Designing a minibinder against a putative actinomycete acetyltransferase

A protein surface that mixes greasy side chains with charged ones and exposed backbone poses an awkward problem: a binder has to cover the grease without stranding polar groups that water had been satisfying. The surface here belonged to a putative acetyltransferase from Actinomycetes, and the binder was a 92-residue miniprotein. Every structure below was predicted, and every verdict on binding was computed from those models rather than measured.

Target sequence: MDKLRIRLATTDDLPALLELYRQLARFPPGSLPTDMTTAGPVLARILGDPARRLTVAETGGQVVGTADLMIVPNLTHDGRPWAIVENVVVDHGSRRLGVGQELMTDVVRAARSAGCYKIQLLSRNDRSEAHLFYKTVGFDPSAAGFRMYLD

Starting binder: SDEEFINKFFGVMLQYLDVVLFSEDPREHKEVLETVVAEMGMTAEELKARLDSLAAAYNSGEKKSPVLKRKVELVTEFLDILMKAAEEVDNN

Folding the sequences together gives this model.
Amino acid sequence: MDKLRIRLATTDDLPALLELYRQLARFPPGSLPTDMTTAGPVLARILGDPARRLTVAETGGQVVGTADLMIVPNLTHDGRPWAIVENVVVDHGSRRLGVGQELMTDVVRAARSAGCYKIQLLSRNDRSEAHLFYKTVGFDPSAAGFRMYLD
Amino acid sequence: SDEEFINKFFGVMLQYLDVVLFSEDPREHKEVLETVVAEMGMTAEELKARLDSLAAAYNSGEKKSPVLKRKVELVTEFLDILMKAAEEVDNN
Repeated sequence: MDKLRIRLATTDDLPALLELYRQLARFPPGSLPTDMTTAGPVLARILGDPARRLTVAETGGQVVGTADLMIVPNLTHDGRPWAIVENVVVDHGSRRLGVGQELMTDVVRAARSAGCYKIQLLSRNDRSEAHLFYKTVGFDPSAAGFRMYLD
Repeated sequence: SDEEFINKFFGVMLQYLDVVLFSEDPREHKEVLETVVAEMGMTAEELKARLDSLAAAYNSGEKKSPVLKRKVELVTEFLDILMKAAEEVDNN
């Protein structure tokens, strides 16, 4: 198997990213952008944001996973930022290769390197399998997450 | 040895966690269980019994290693998820 590489996303990754996000939306339908003309400018804003680290996992020239890290400036904890991770997905054909673990290792390393005092995410309460994964990475389910969808 | 067993199982778990994380299909989880059984050379029931014995030893203080204790806890949860999924498949 070709070497797995974690790298920053580029604009050329847009079709692969949208396909990966479609797999994430095996939750409710309609939660993904379907319009490339809308998605392109959004990706450009993400890639131009120094507080964002959108990464992809690549093997054999193919993008097989992604994670989206946001580093948030903060006035507490001696001015140390915190980090939020969203949109972690591994291509269904690549789920036996440890890709998710490598993506999260990079995300944690990047957050530490940025001086973050914590990194956090939300995981659905009914997804005990996802909770196992994040616990294995080192996340602790020590706080309740509250979410309100805005229409 | 117990340490070798724990570390091997933990390594196998790390390889297949993506399936557990991203798949909602209990058939895929059952396939992972079959792979784990093959790679460990033990049945699911034998793996569970050995993990339960190890957990008891760490909980009683007979064995001392916070790292290995945590690995036993995590691989036990992994196996429980897979066995539950396999039961769902087999009962349908």

Each mutant was built on the best design so far, the incumbent, and compared with it. The first incumbent was the starting binder, which the modelling could not place reliably on the target.

The first mutant was Ala38→Lys, in the binder's second helix, where there were no trustworthy contacts to go on. With this swap, predicted engagement with the target stayed about the same. The mutant still had no settled position, so the lysine was not kept.

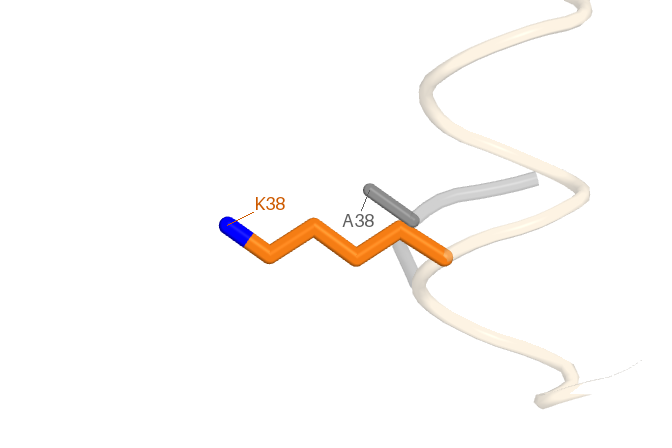
Ala38→Lys, with no target residue near enough to draw; close-ups show the old side chain in gray, the new one in orange and target residues in blue. These views use one predicted model apiece and draw its polar contacts as dashes; the text follows the consensus of the predictions, so the two can differ.

Next came Leu21→Trp + Ile81→Arg, in the first and fourth helices, again with no known partners for the old residues. Predicted binding strength seemed level with the incumbent's. Trp21 did lie against the target's Val88, Ala130, Phe133 and Tyr134, and Arg81 hydrogen-bonded to its Ser128, but these plausible contacts brought no clear gain. Neither swap was retained.

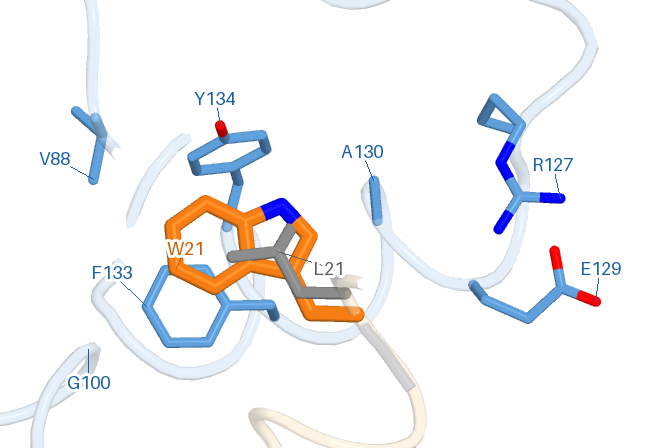
Leu21→Trp, with target residues including Val88, Ala130, Phe133 and Tyr134.

Leu14→Gln + Glu24→Asp + Glu77→Met changed the first helix, the loop after it and the fourth helix of the still unplaced binder. Together they made it stickier toward the target in the model, and this mutant became the incumbent. Gln14 formed a backbone hydrogen bond to the target's Gln101, Asp24 grazed its Phe27 and Arg127, and Met77 rested on its His131 and Leu132. Trading a carboxylate for a nonpolar chain beside a leucine made chemical sense, though no swap was tested alone.

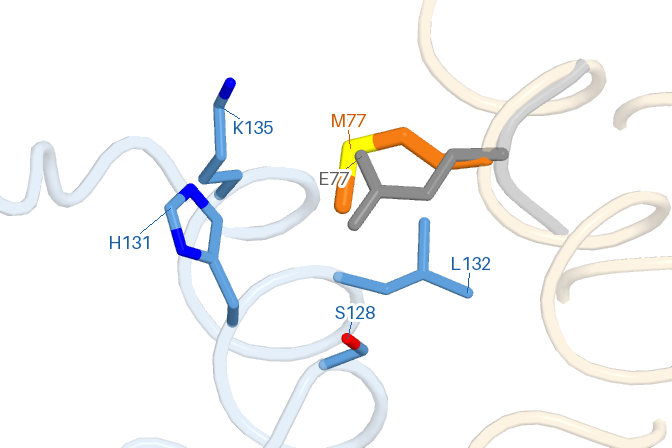
Glu77→Met, with the target's Ser128, His131, Leu132 and Lys135.

Phe10→Tyr + Gln14→Leu altered a ring that had leaned on the target's Thr136 and restored the original leucine where glutamine had bonded to Gln101. The predicted effect was stronger binding, so both were carried forward. Tyr10 only brushed Thr136, Leu14 lay against Gln101, and the binder's Met77 picked up the target's Lys135. Leucine may have covered that surface better, but the credit could not be divided.

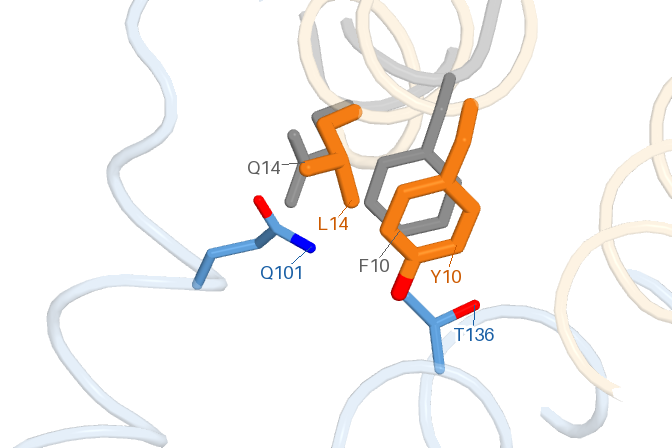
Gln14→Leu and Phe10→Tyr, with the target's Gln101 and Thr136.

In Asp18→Val + Phe78→Tyr, the old aspartate had touched the target's Arg95 and hydrogen-bonded to the backbone of Val99 and Gly100, while the phenylalanine had sat on its Leu132. The mutant behaved as a severely compromised binder in the prediction and was dropped. It no longer had a reliable position at all. Valine cannot stand in for a carboxylate accepting bonds from backbone amides at the start of a helix, which was my main suspect, although a hydroxyl near Leu132 could also have hurt.

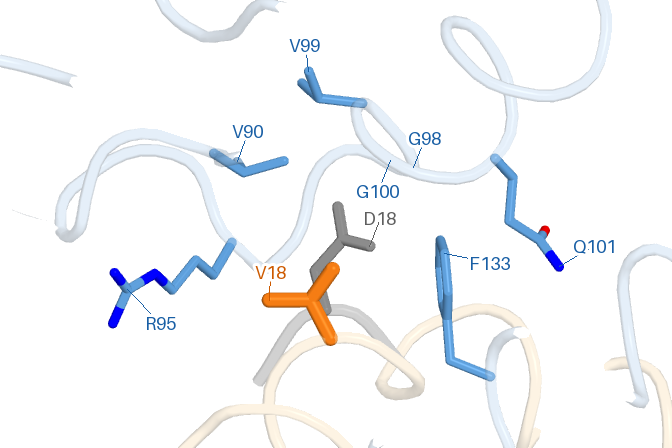
Asp18→Val laid onto the earlier design's pose, with target residues including Arg95, Val99 and Gly100.

Tyr10→Asp replaced a ring that only skimmed the target's Thr136. With this swap, engagement was predicted to be impaired, and the tyrosine stayed. Asp10 found no lasting partner, while the binder's Leu17 lost the target's Gln101 and Met77 lost Lys135. So faint an original contact hardly explained the result; perhaps the ring helped position its neighbours.

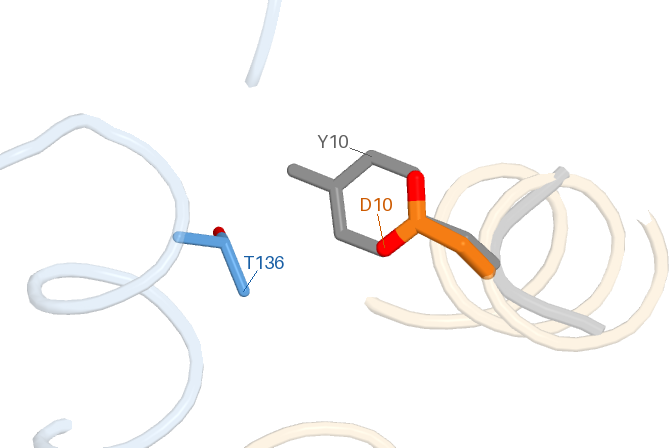
Tyr10→Asp, with the target's Thr136.

Leu21→Ile changed a residue that had nestled against the target's Ala130 and Phe133 and made a backbone hydrogen bond to Arg127. Computed binding strength seemed lower than the incumbent's, and the swap was discarded. Ile21 kept only Phe133, and the binder's Leu17 came away from Gln101. Branching right next to the backbone probably made isoleucine a poorer fit.

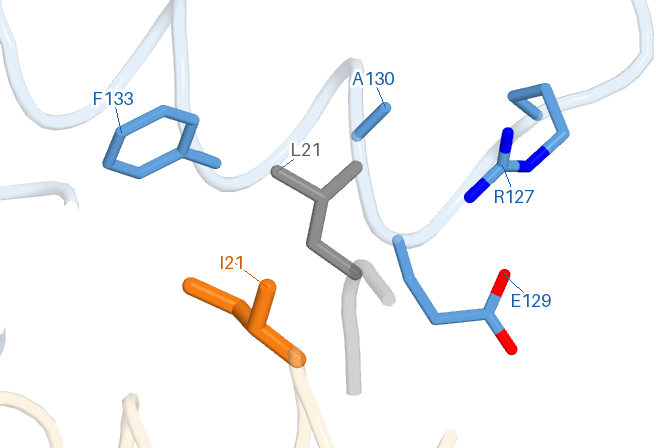
Leu21→Ile, with the target's Arg127, Glu129, Ala130 and Phe133.

Leu21→Met started from the same leucine, with its contacts to Arg127, Ala130 and Phe133. It rendered the binder far stickier in the model and became the incumbent. Met21 kept all of those and also reached the target's Tyr134, while the binder's Phe22 gained Phe133. A slim, flexible, nonpolar chain could apparently thread farther in among the aromatic rings. Tryptophan had also reached Tyr134 without a gain, albeit in another background, so touching it was probably not the whole story.

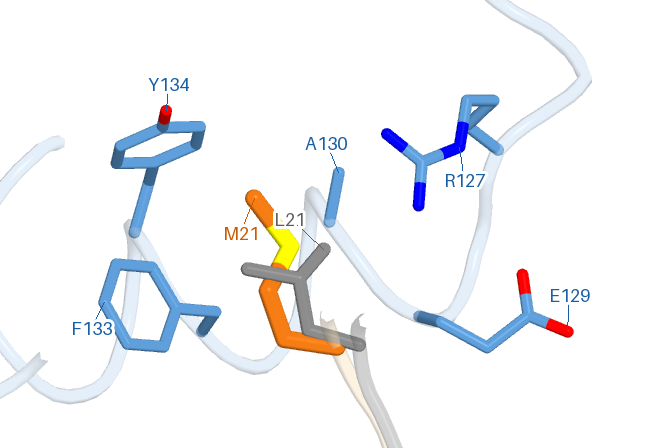
Leu21→Met, with target residues including Ala130, Phe133 and Tyr134.

Met21→Ser put a small polar residue where methionine had spanned the target's Ala130, Phe133 and Tyr134 and bonded to Arg127. The predicted effect was weaker binding, so methionine remained. Ser21 hydrogen-bonded to the backbone of the target's Glu129 and still touched Phe133, but lost the rest. The new bond seemingly could not pay for the vacated space.

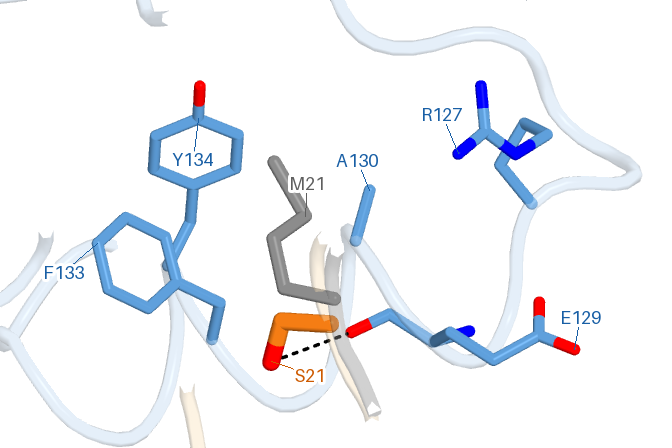
Met21→Ser, with target residues including Glu129, Phe133 and Tyr134.

Val19→Gln + Val20→Arg came next. Val19 had lain against the target's Arg95 and Arg96, with a hydrogen bond from main chain to main chain at Arg95, and Val20 had touched its Glu129. The pair behaved as a much poorer binder in the modelling and was set aside. Gln19 merely grazed the arginines, and Arg20 held no steady contact, despite the prospect of pairing with Glu129. The binder's Leu14 gained Thr136, but Leu17 lost Gln101, Asp18 lost its snug contact with Arg95, and Met21 lost its bond to Arg127. The longer polar chains may have unseated this whole stretch.

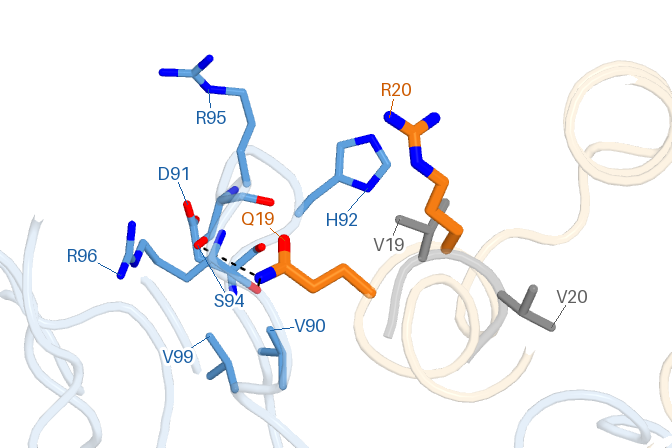
Val19→Gln and Val20→Arg, with target residues including Val90, Arg95 and Arg96.

Met21→Glu placed a charge where methionine had met the target's Arg127, Ala130, Phe133 and Tyr134. With it, engagement was expected to be impaired, and the incumbent stood. Glu21 kept the backbone bond to Arg127, added a salt bridge to it, bonded to the Ala130 backbone and still touched Ala130 and Phe133, but missed Tyr134. Stripping water from a carboxylate beside aromatic rings likely cost more than those bonds returned.

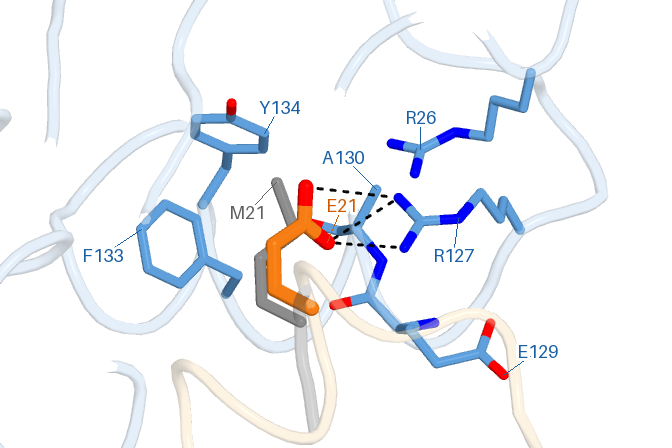
Met21→Glu, with target residues including Arg127, Ala130, Phe133 and Tyr134.

Met21→Arg + Phe22→Ala changed that methionine along with its neighbour, which had contacted the target's Val88, Val89, Val90, Arg95 and Phe133 and made a backbone bond to Arg95. Predicted binding strength fell far below the incumbent's, and neither swap survived. Arg21 reached Val88 and bonded to its backbone, keeping its other partners except Tyr134, while Ala22 touched only Arg95. Small gains at the binder's Tyr10, Leu14 and Asp18 came with Ile81 leaving Ser128. Either the inserted charge or the missing ring could have done the damage.

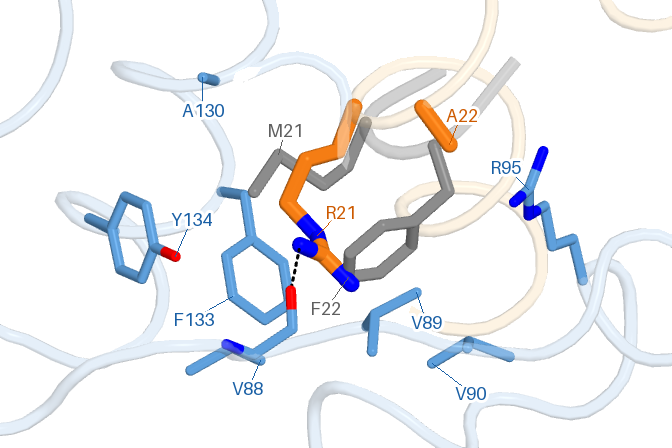
Met21→Arg and Phe22→Ala, with target residues including Val88, Val90, Arg95 and Phe133.

In Gln15→Lys + Met21→Ala + Arg70→Thr, Gln15 had skimmed the target's Arg96 and Met21 had reached in to Phe133 and Tyr134. Arg70, in the fourth helix, had formed a salt bridge with the target's Asp140 and bonded to the Lys135 backbone, close to that lysine's like charge. The swaps left the binder less sticky in the model and were not kept. Lys15 still grazed Arg96, Ala21 retained only Phe133, and Thr70 had no stable partner, though the binder's Phe22 gained Gly100. The loss resembled the serine result, but Arg70 may have shared in it.

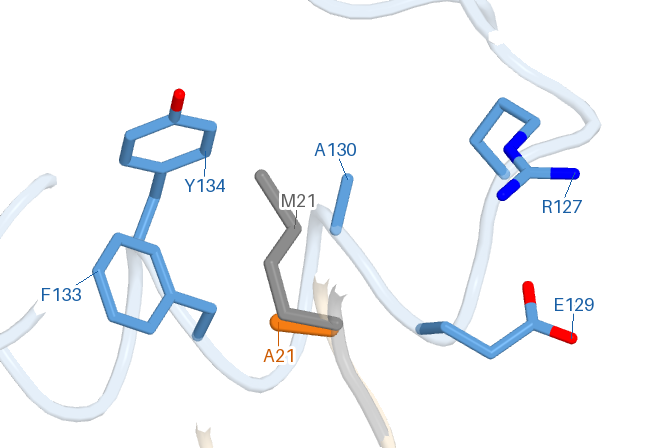
Met21→Ala, with target residues including Ala130, Phe133 and Tyr134.

Phe22→Tyr + Ser23→Gln modified the ring lying among the target's valines, Arg95 and Phe133, plus a loop serine that just brushed Arg95. The predicted effect was much weaker binding, and the incumbent stayed. Tyr22 kept the valines and Arg95 but lost Phe133, while Gln23 was as peripheral as serine. I suspected a hydroxyl crowded into nonpolar surroundings, though it was not tested separately.

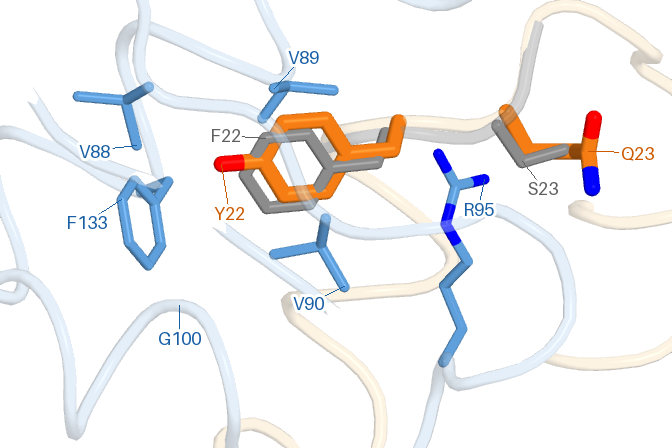
Phe22→Tyr and Ser23→Gln, with target residues including Val88, Val90, Arg95 and Phe133.

Glu31→Val, in the second helix, replaced a glutamate in glancing contact with the target's Arg96. In the prediction it behaved as a roughly equivalent binder and was not adopted. Val31 made no persistent contact, suggesting that the original had contributed little.

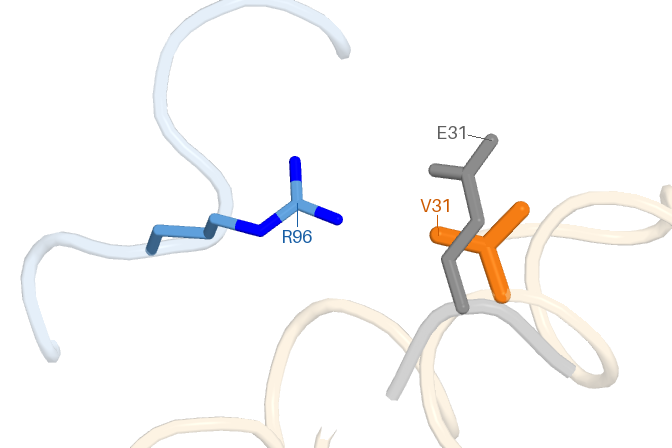
Glu31→Val, with the target's Arg96.

The best design overall was therefore the Leu21→Met mutant, carrying Phe10→Tyr + Leu21→Met + Glu24→Asp + Glu77→Met relative to the start. It had a confidently modelled interface and far better predicted binding than the starting binder.

Final binder: SDEEFINKFYGVMLQYLDVVMFSDDPREHKEVLETVVAEMGMTAEELKARLDSLAAAYNSGEKKSPVLKRKVELVTMFLDILMKAAEEVDNN

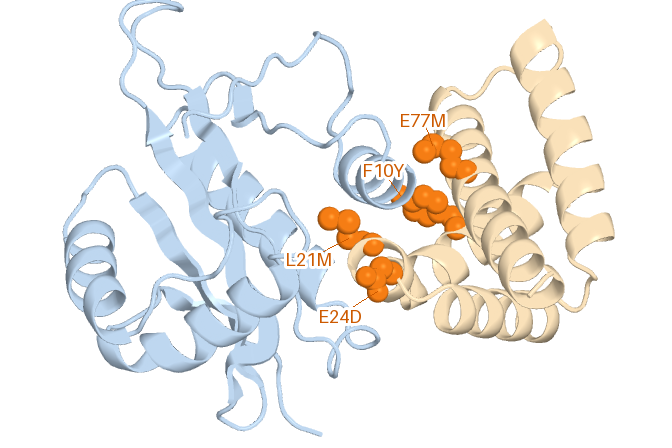
The whole final complex, with the target in pale blue, the binder in pale orange and side chains that differ from the start as orange spheres.

The predictions favored a binder that anchored the end of its first helix against the target's Phe133 and nearby valines. That meant a long, unbranched, nonpolar methionine at binder position 21 and, on evidence from combined swaps, phenylalanine at 22, aspartate at 18 for the Val99 and Gly100 backbone, and compact valines at 19 and 20. The binder's Met13, Leu17, Leu74, Met77, Phe78 and Ile81 supplied nonpolar cover, mostly around the target's Leu132 and Thr136, while Arg70 paired with its Asp140. Things to avoid were small, charged or beta-branched residues at 21, aspartate in place of the ring at 10, and probably a hydroxyl on the ring at 22. At position 21, extra polar bonds never made up for lost nonpolar fit in the models.